A binder for this site on the DUF1018 domain-containing protein from Flavobacterium has to cover a chemically mixed surface. Aromatic and aliphatic side chains lie among charged and polar ones, across helices and their neighbouring loops, and burying a polar group without giving it a partner costs energy. The binder here is a 69-residue minibinder with two helices.

Target sequence: MTKSPPLYDPNGAITPFQIKRIRQLCNFKEEEKNKVVLQATNGATSSLTNLTQAQAVAIIKQFSGNENKDIAKEVVNEFWAYYDKNNPQHRYILSLLIQLGWSIKSEKYGEIADLNRFSNWLKSNKSPVQKPLKKMCPAQTTIVISALESMIVKNYEKGKK

Starting design: SIEEAYRADHKKSEPGFRRLGRKFEKYILKLEKKEGLSSLSKETREYIERIVRENIENFRRSFDYYNEI

A model of the two together, with the target as the first chain:
């Protein structure tokens, strides 16, 4: 029970009201909440309590309106780039994504893999294995790895340097 | 496991990284054969080594980031 709501602080921690609102929008389904939070954080966390208020606002806006219904379907569609940090093939994929230029800037780490982009690519007809990363067997993961490696090599040809 | 992750992080010649280097060698040698060359130039070998080295560094940076979450 919050005493008084408040000034919006975009860098502040997510509020209890925002947590409740997001859970309602996800129909209180843990898997849907996990997918939405992972997309909003580029794979960093599935925990609502680790969000900023700005991230929460962005999530809530994605569920609003008719056009947002279509966006909300895309946002709540399974996040396919959720990785297992103990899986060596998954870690290699992260490095390949950065090498490919599928990355976002990070003040602390320089560049990190753009997992929203990777998730969308896995869903597309360009991916040789169209399923969530965590549901791939090692052989399927190797096929994805081979595709990413080939794309990196082809970027060399385009740049011819 | 955490222990397995640390061992993988210490393997500089992990099969995936050597695999990228071999793919570049195969592709570039194929192009150079079309132009009458029978082996990789020094410049091409240095480029491949740089790409592999950059991929290893990207792995290390990504590993540190994703271990914090």
């Amino acid at each position: 029970m919050t005493k008084s709501p408040p000034l919006y602080d975009p860098n502040g921690a997510i509020t209890p009201f925002q947590i409740k609102r997001i859970r309602q929008l996800c129909n209180f389904k843990e898997e849907e909440k996990n997918k939405v939070v992972l997309q909003a954080t580029n794979g960093a966390t599935s925990s609502l309590t680790n969000l900023t208020q700005a991230q929460a606002v962005a999530i809530i806006k994605q569920f609003s309106g008719n056009e947002n219904k279509d966006i909300a379907k895309e946002v709540v569609n399974e996040f396919w780039a959720y990785y297992d940090k103990n899986n060596p093939q998954h870690r290699y994929i992260l490095s390949l994504l950065i090498q490919l230029g599928w990355s976002i800037k990070s003040e602390k780490y320089g560049e990190i893999a753009d997992l929203n982009r990777f998730s969308n690519w896995l869903k597309s007809n360009k991916s040789p294995v169209q399923k969530p990363l965590k549901k791939m067997c090692p052989a399927q993961t190797t096929i994805v790895i081979s595709a990413l490696e080939s794309m990196i090599v082809k970027n060399y040809e385009k740049g011819k340097k | 496991s955490i222990e397995e992750a640390y061992r993988a992080d210490h393997k500089k010649s992990e099969p995936g990284f050597r695999r990228l280097g071999r793919k570049f060698e195969k592709y570039i040698l194929k192009l150079e054969k079309k132009e009458g060359l029978s082996s990789l130039s020094k410049e091409t070998r240095e480029y491949i080594e740089r790409i592999v080295r950059e991929n290893i560094e990207n792995f290390r940076r990504s590993f540190d980031y994703y271990n914090e979450i």

All structures are predicted, and the verdicts on binding are computed from their interfaces, not measured. Each design is built on and compared with the reference, meaning the best design so far, which at first is the starting sequence.

Tyr27Gly, in the binder's first helix, is predicted to bind more weakly. In the reference, Tyr27 lies against target Val153 and Glu157 and hydrogen-bonds to the latter. The variant has no reliable modelled placement, so any explanation is an inference, but glycine offers neither ring nor hydroxyl and tends to loosen a helix.

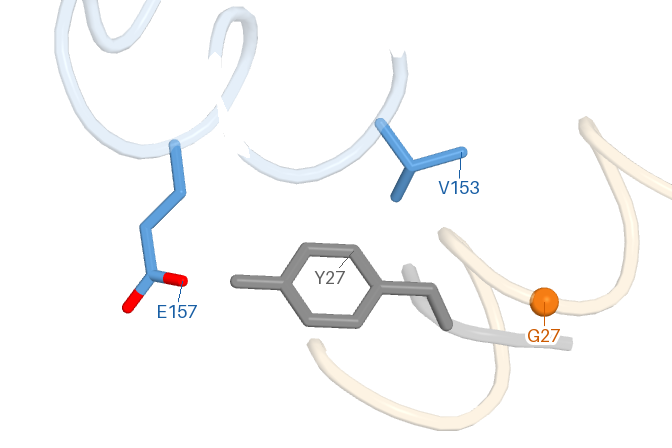
Tyr27Gly laid onto the reference pose, with the old side chain gray, the new residue orange and target Val153 and Glu157 blue. Only one of the repeated predictions is pictured each time, with dashes for its possible hydrogen bonds; the text follows the consensus of the predictions, so the two can differ.

Combining Arg19Glu in the first helix with Glu54Asp in the second weakens predicted binding. Binder Arg19 forms a salt bridge with target Glu149, while binder Glu54 hydrogen-bonds to target Gln99. The new contacts are uncertain. Glutamate may repel Glu149 and the shorter aspartate may fall short of Gln99, but the two effects cannot be separated.

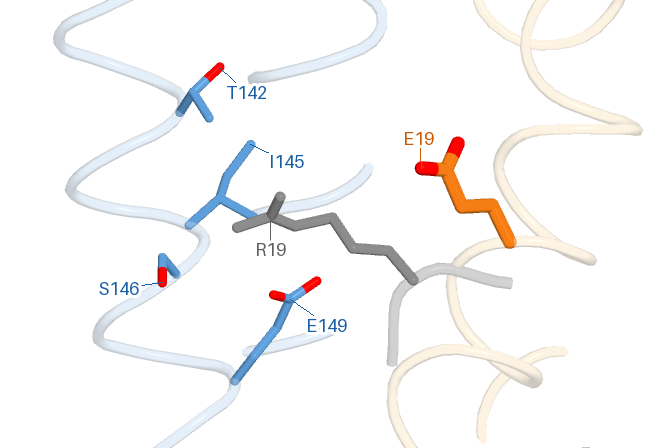
Arg19Glu overlaid on the reference pose, with target Ile145, Ser146 and Glu149.

With Leu20Ile, the design is predicted to bind more weakly. Leu20, in the first helix, rests against target Glu149, and the variant cannot be placed with confidence. Isoleucine is the same size but branches next to the backbone, which may suit both the helix and the local fit less well.

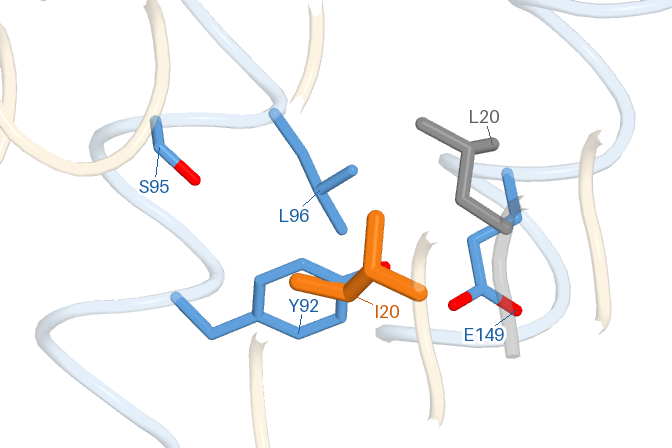
Leu20Ile overlaid on the reference pose, with target Tyr92, Ser95, Leu96 and Glu149.

Gly16Pro lowers predicted affinity. The backbone of binder Gly16 hydrogen-bonds to target Tyr92, so the first helix passes close to the target here. No dependable complex emerges for the variant. Proline lacks an amide hydrogen and adds a rigid ring, so it plausibly distorts the helix or crowds the tyrosine.

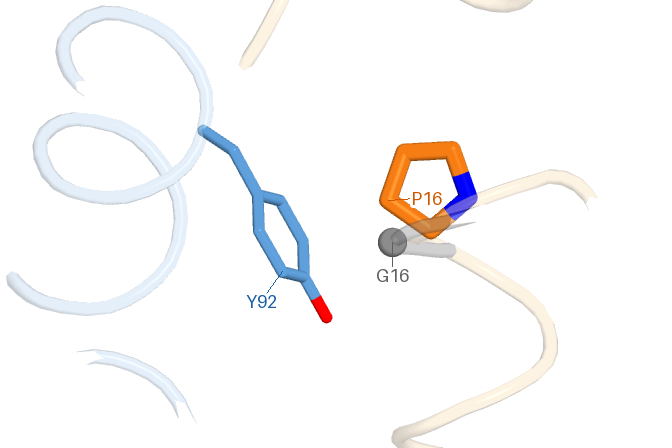
Gly16Pro beside target Tyr92.

The Leu20Val design is predicted to bind more weakly, and how it sits on the target is unresolved. Valine may be too short to reproduce leucine's contact with target Glu149, but size cannot explain the isoleucine result. Branching at the beta carbon, which both replacements share, is the likelier common cause.

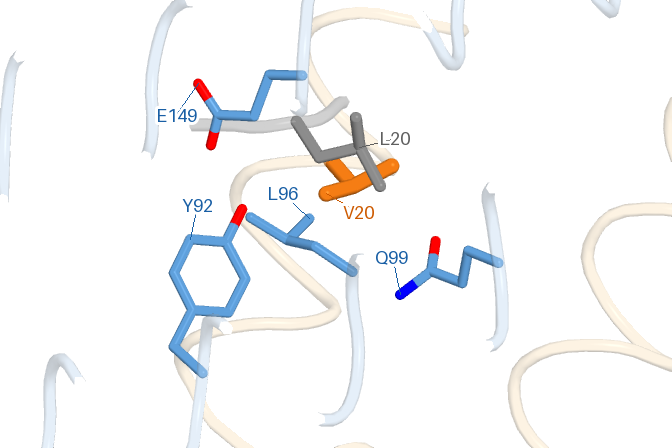
Leu20Val with target Tyr92, Leu96, Gln99 and Glu149.

In the second helix, Asn58Ser gives weaker predicted binding. Binder Asn58 fits against target Ser95 and Ile98 while hydrogen-bonding to Gln99. The variant's model is too uncertain to show what serine does, though such a short side chain probably cannot fill both roles.

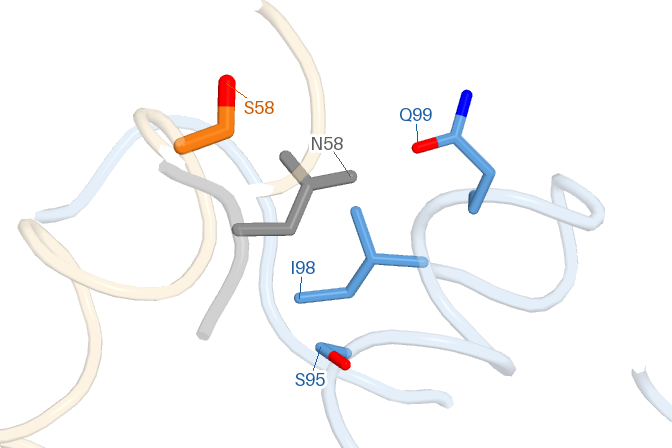
Asn58Ser overlaid on the reference pose, with target Ser95, Ile98 and Gln99.

Arg61Leu, further along that helix, is predicted to bind more weakly. Arg61 leans on Tyr109 in a target loop, and the variant lacks a trustworthy binding geometry. Arginine pairs well with aromatic rings, so this reference may depend on that contact to hold its position.

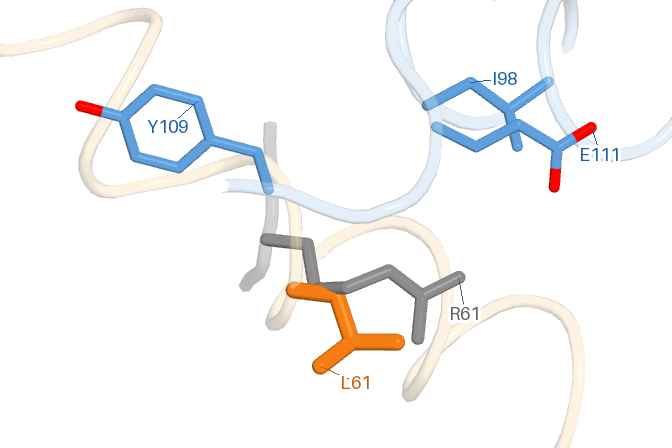
Arg61Leu with target Ile98, Tyr109 and Glu111.

Predicted binding weakens when Arg19Tyr and Phe59Asn are made together. Tyrosine cannot keep Arg19's salt bridge to target Glu149, and asparagine lacks the broad face that Phe59, on the second helix, presents to target Arg91 and Ser95. Either loss could be responsible, and the variant's own contacts cannot be established.

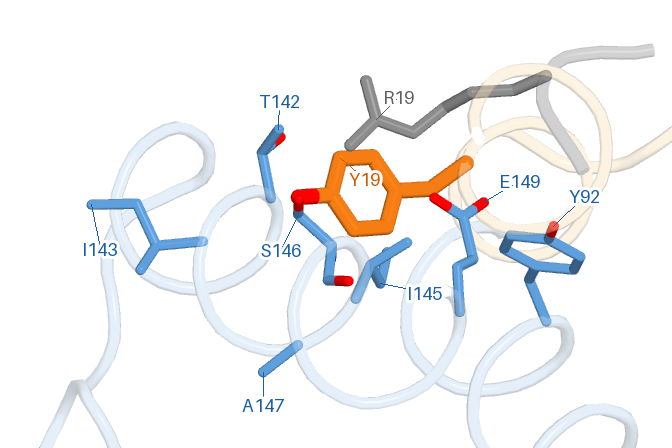
Arg19Tyr overlaid on the reference pose, with target Tyr92, Ile145, Ser146 and Glu149.

The design carrying Asp9Met and Asp64Leu is predicted to bind far more tightly. Asp9, early in the first helix, has no consistent partner, whereas Met9 reaches target Asn86, Pro88 and Arg91. On the second helix, Leu64 lies against target Tyr109, as Asp64 does. Backbone hydrogen bonds also appear from binder Asn55 and Phe59 to target Ser95 and from binder Phe63 to target Arg91, although binder Ser62 eases away from target Leu94.

Both replacements exchange a carboxylate, which is costly to bury, for a nonpolar side chain that favors helices. That probably helps beside a proline or tyrosine ring, but neither can be credited alone. Both are carried forward in the new reference.

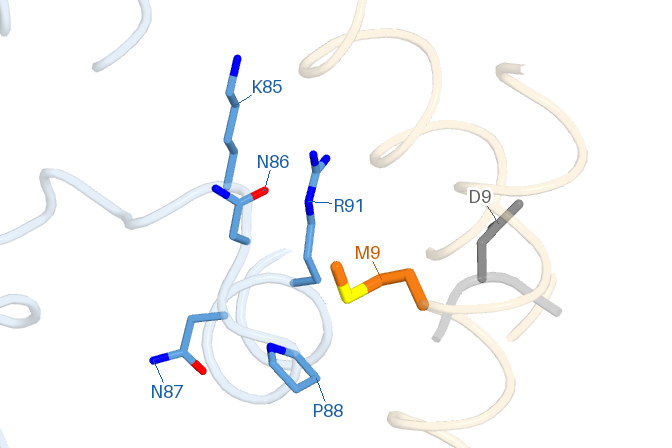
Asp9Met with target Asn86, Pro88 and Arg91.

Adding Ser13Val tightens predicted binding. Ser13, one turn from binder Met9, only grazes target Pro88, while valine settles against both Pro88 and Tyr92. A compact hydrophobic group seems to suit these rings, enough to outweigh the loss of binder Phe59's contact with Tyr92 and of the backbone hydrogen bonds from binder Asn55 and Phe59 to target Ser95. This design becomes the reference.

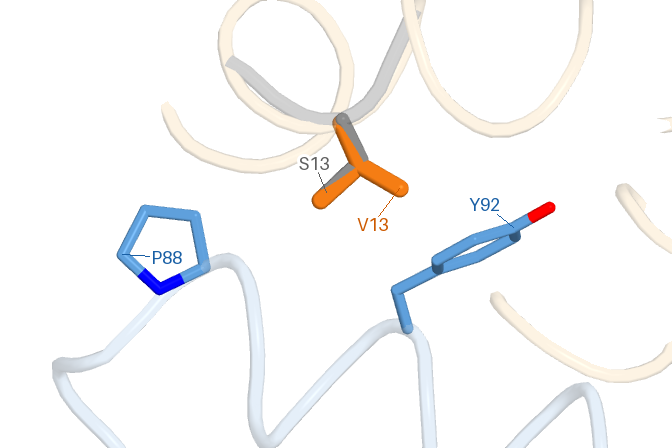
Ser13Val with target Pro88 and Tyr92.

Phe24Leu, in the first helix, is predicted to bind more tightly. Phenylalanine touches target Ile152, Val153 and Tyr156, and leucine keeps only Val153. Around it, however, binder Leu20 gains target Ile152, binder Leu31 gains target Tyr156, and binder Asn55 recovers its backbone hydrogen bond to target Ser95. In exchange, binder Tyr27 leaves Tyr156 and binder Lys23 loses its bond to the backbone of target Ser146. The smaller side chain may let its neighbours seat better, and it stays in the new reference.

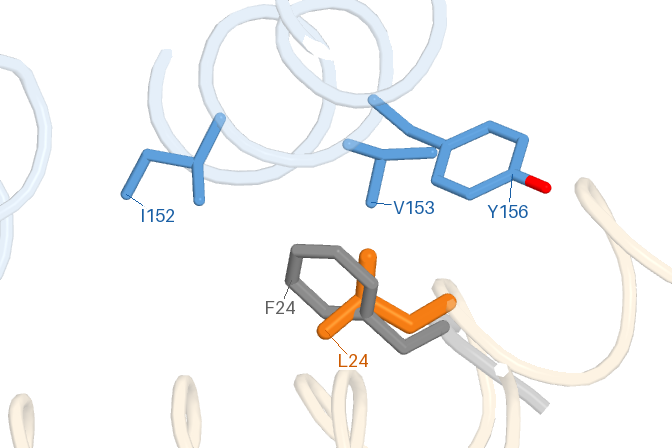
Phe24Leu with target Ile152, Val153 and Tyr156.

Together, Arg61His and Ser62Asn in the second helix reduce predicted affinity. Both original residues only skim the target. His61 now hydrogen-bonds to the backbone of target Tyr109, Asn62 meets target Leu94 and Ile98, and binder Ile51 reaches target Gln99. These added contacts do not explain the decline, and the pair is dropped.

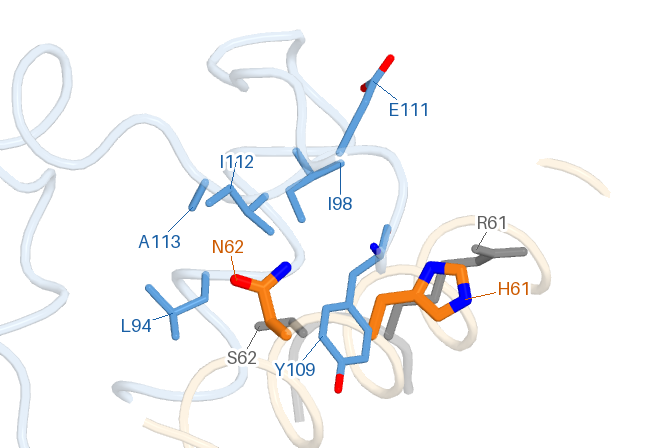
Arg61His and Ser62Asn with target Leu94, Ile98 and Tyr109.

Asn58Arg is predicted to bind far more weakly. Arginine still touches target Ile98 but gives up the contact with Ser95 and the hydrogen bond to Gln99. Binder Asn55 and Tyr66 gain bonds to target Gln99 and Ala113 respectively, yet the first helix loses contacts from Arg19 to target Glu149, Lys23 to target Ser146 and Leu31 to target Tyr156. Taken with the serine result, this suggests a spot that fits asparagine's size and hydrogen bonding closely.

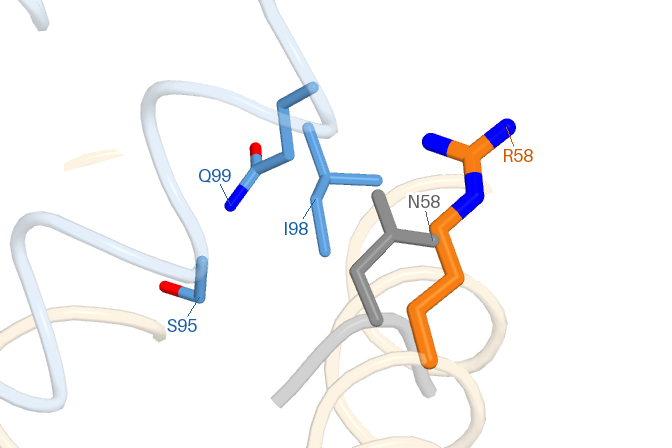
Asn58Arg with target Ser95, Ile98 and Gln99.

At the binder's C-terminus, Ile69Gln leaves predicted binding about the same. Either side chain touches target Ala44, and new contacts from binder Ile51 to target Gln99 and binder Tyr66 to Ala44 bring no clear benefit. This loop position is probably exposed enough to accept either polarity. The reference keeps isoleucine.

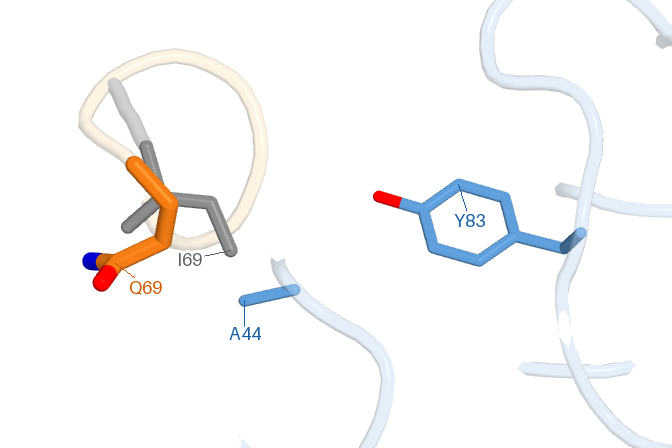
Ile69Gln with target Ala44 and Tyr83.

Made on the current reference, Arg61Leu has little effect on predicted affinity and is not kept. Arginine now merely brushes target Tyr109, as does leucine. The same replacement is unfavorable in the starting design, where arginine lies more firmly on that ring, so its cost seems to depend on how much the surrounding interface relies on the contact.

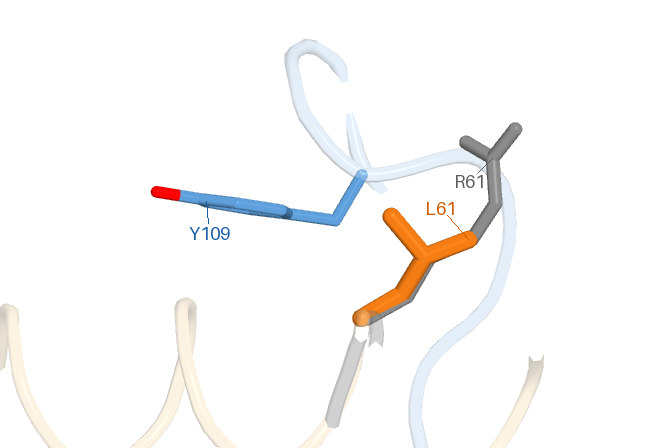
Arg61Leu beside target Tyr109.

Leu31Val, late in the first helix, is predicted to bind about as tightly as the reference. Leucine covers target Tyr156 and Glu157, whereas valine hardly reaches Glu157. New hydrogen bonds from binder Glu32 to Tyr156 and from binder Asn55 to the backbone of target Ser95 may compensate. Leu31 stays.

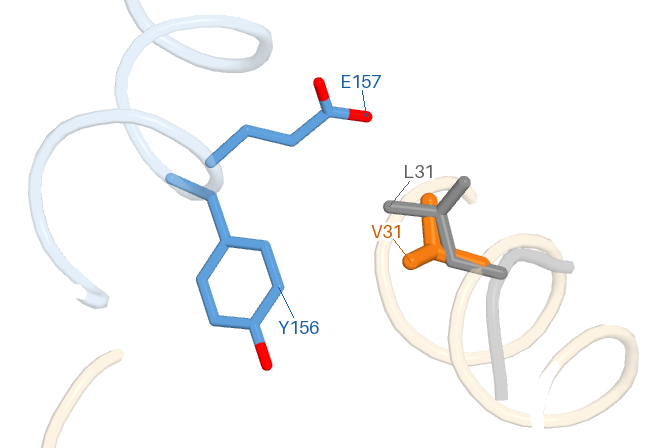
Leu31Val with target Tyr156 and Glu157.

Predicted binding is essentially unchanged by Met9Ile. Isoleucine retains target Arg91 but loses Asn86 and Pro88, while binder Phe59 gains contact with target Tyr92 and Ser95. Nonpolar character may matter more here than methionine's full reach. The reference keeps Met9.

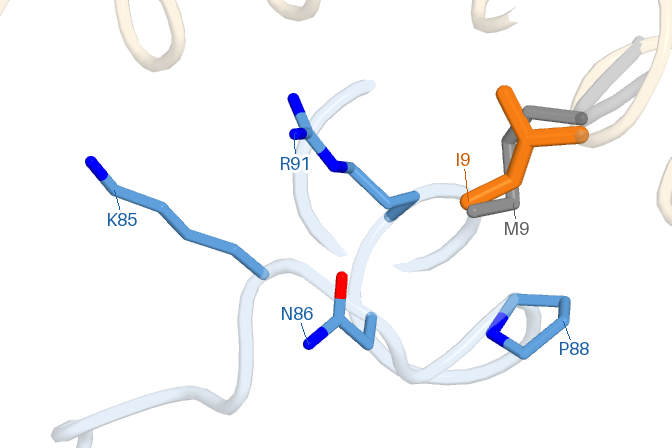
Met9Ile with target Lys85, Asn86, Pro88 and Arg91.

The best design of the series carries Asp9Met, Ser13Val, Phe24Leu and Asp64Leu. Its interface is modelled with confidence, and it is predicted to bind far more tightly than the start.

Final sequence: SIEEAYRAMHKKVEPGFRRLGRKLEKYILKLEKKEGLSSLSKETREYIERIVRENIENFRRSFLYYNEI

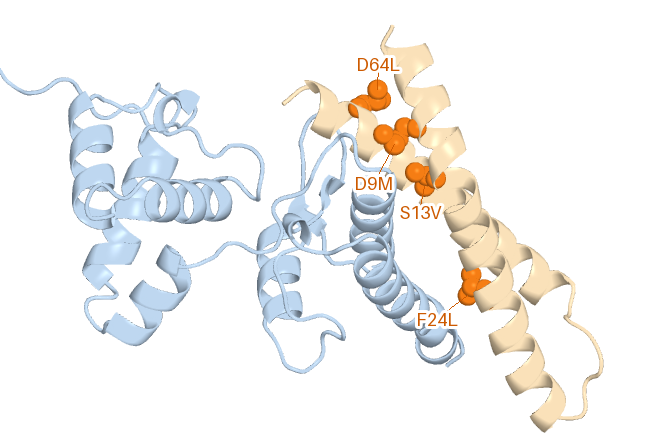
The whole final complex, with the target pale blue, the binder pale orange and the side chains that differ from the start as orange spheres.

For this target, the predictions favor a first helix with well-fitted nonpolar side chains: methionine or isoleucine at binder position 9 by target Arg91, valine at 13 against target Pro88 and Tyr92, and leucines at 20 and 24 against target Ile152 and Val153. They also favor keeping binder Gly16 beside Tyr92 and binder Tyr27 on target Val153 and Glu157. Binder Arg19 and Lys23 supply positive charge to target Glu149, though neither is tested alone.

On the second helix, the predictions favor asparagine at 58, facing target Ser95, Ile98 and Gln99. Binder Phe59 by target Arg91 and binder Leu64 on target Tyr109 have support only from paired replacements. Positions 31 and 69 tolerate the alternatives tried, as does 61 with leucine in the best design. The changes to avoid, by these predictions, are proline at 16, beta-branching at 20, glycine at 27, a shorter or much longer side chain at 58, and histidine at 61 combined with asparagine at 62.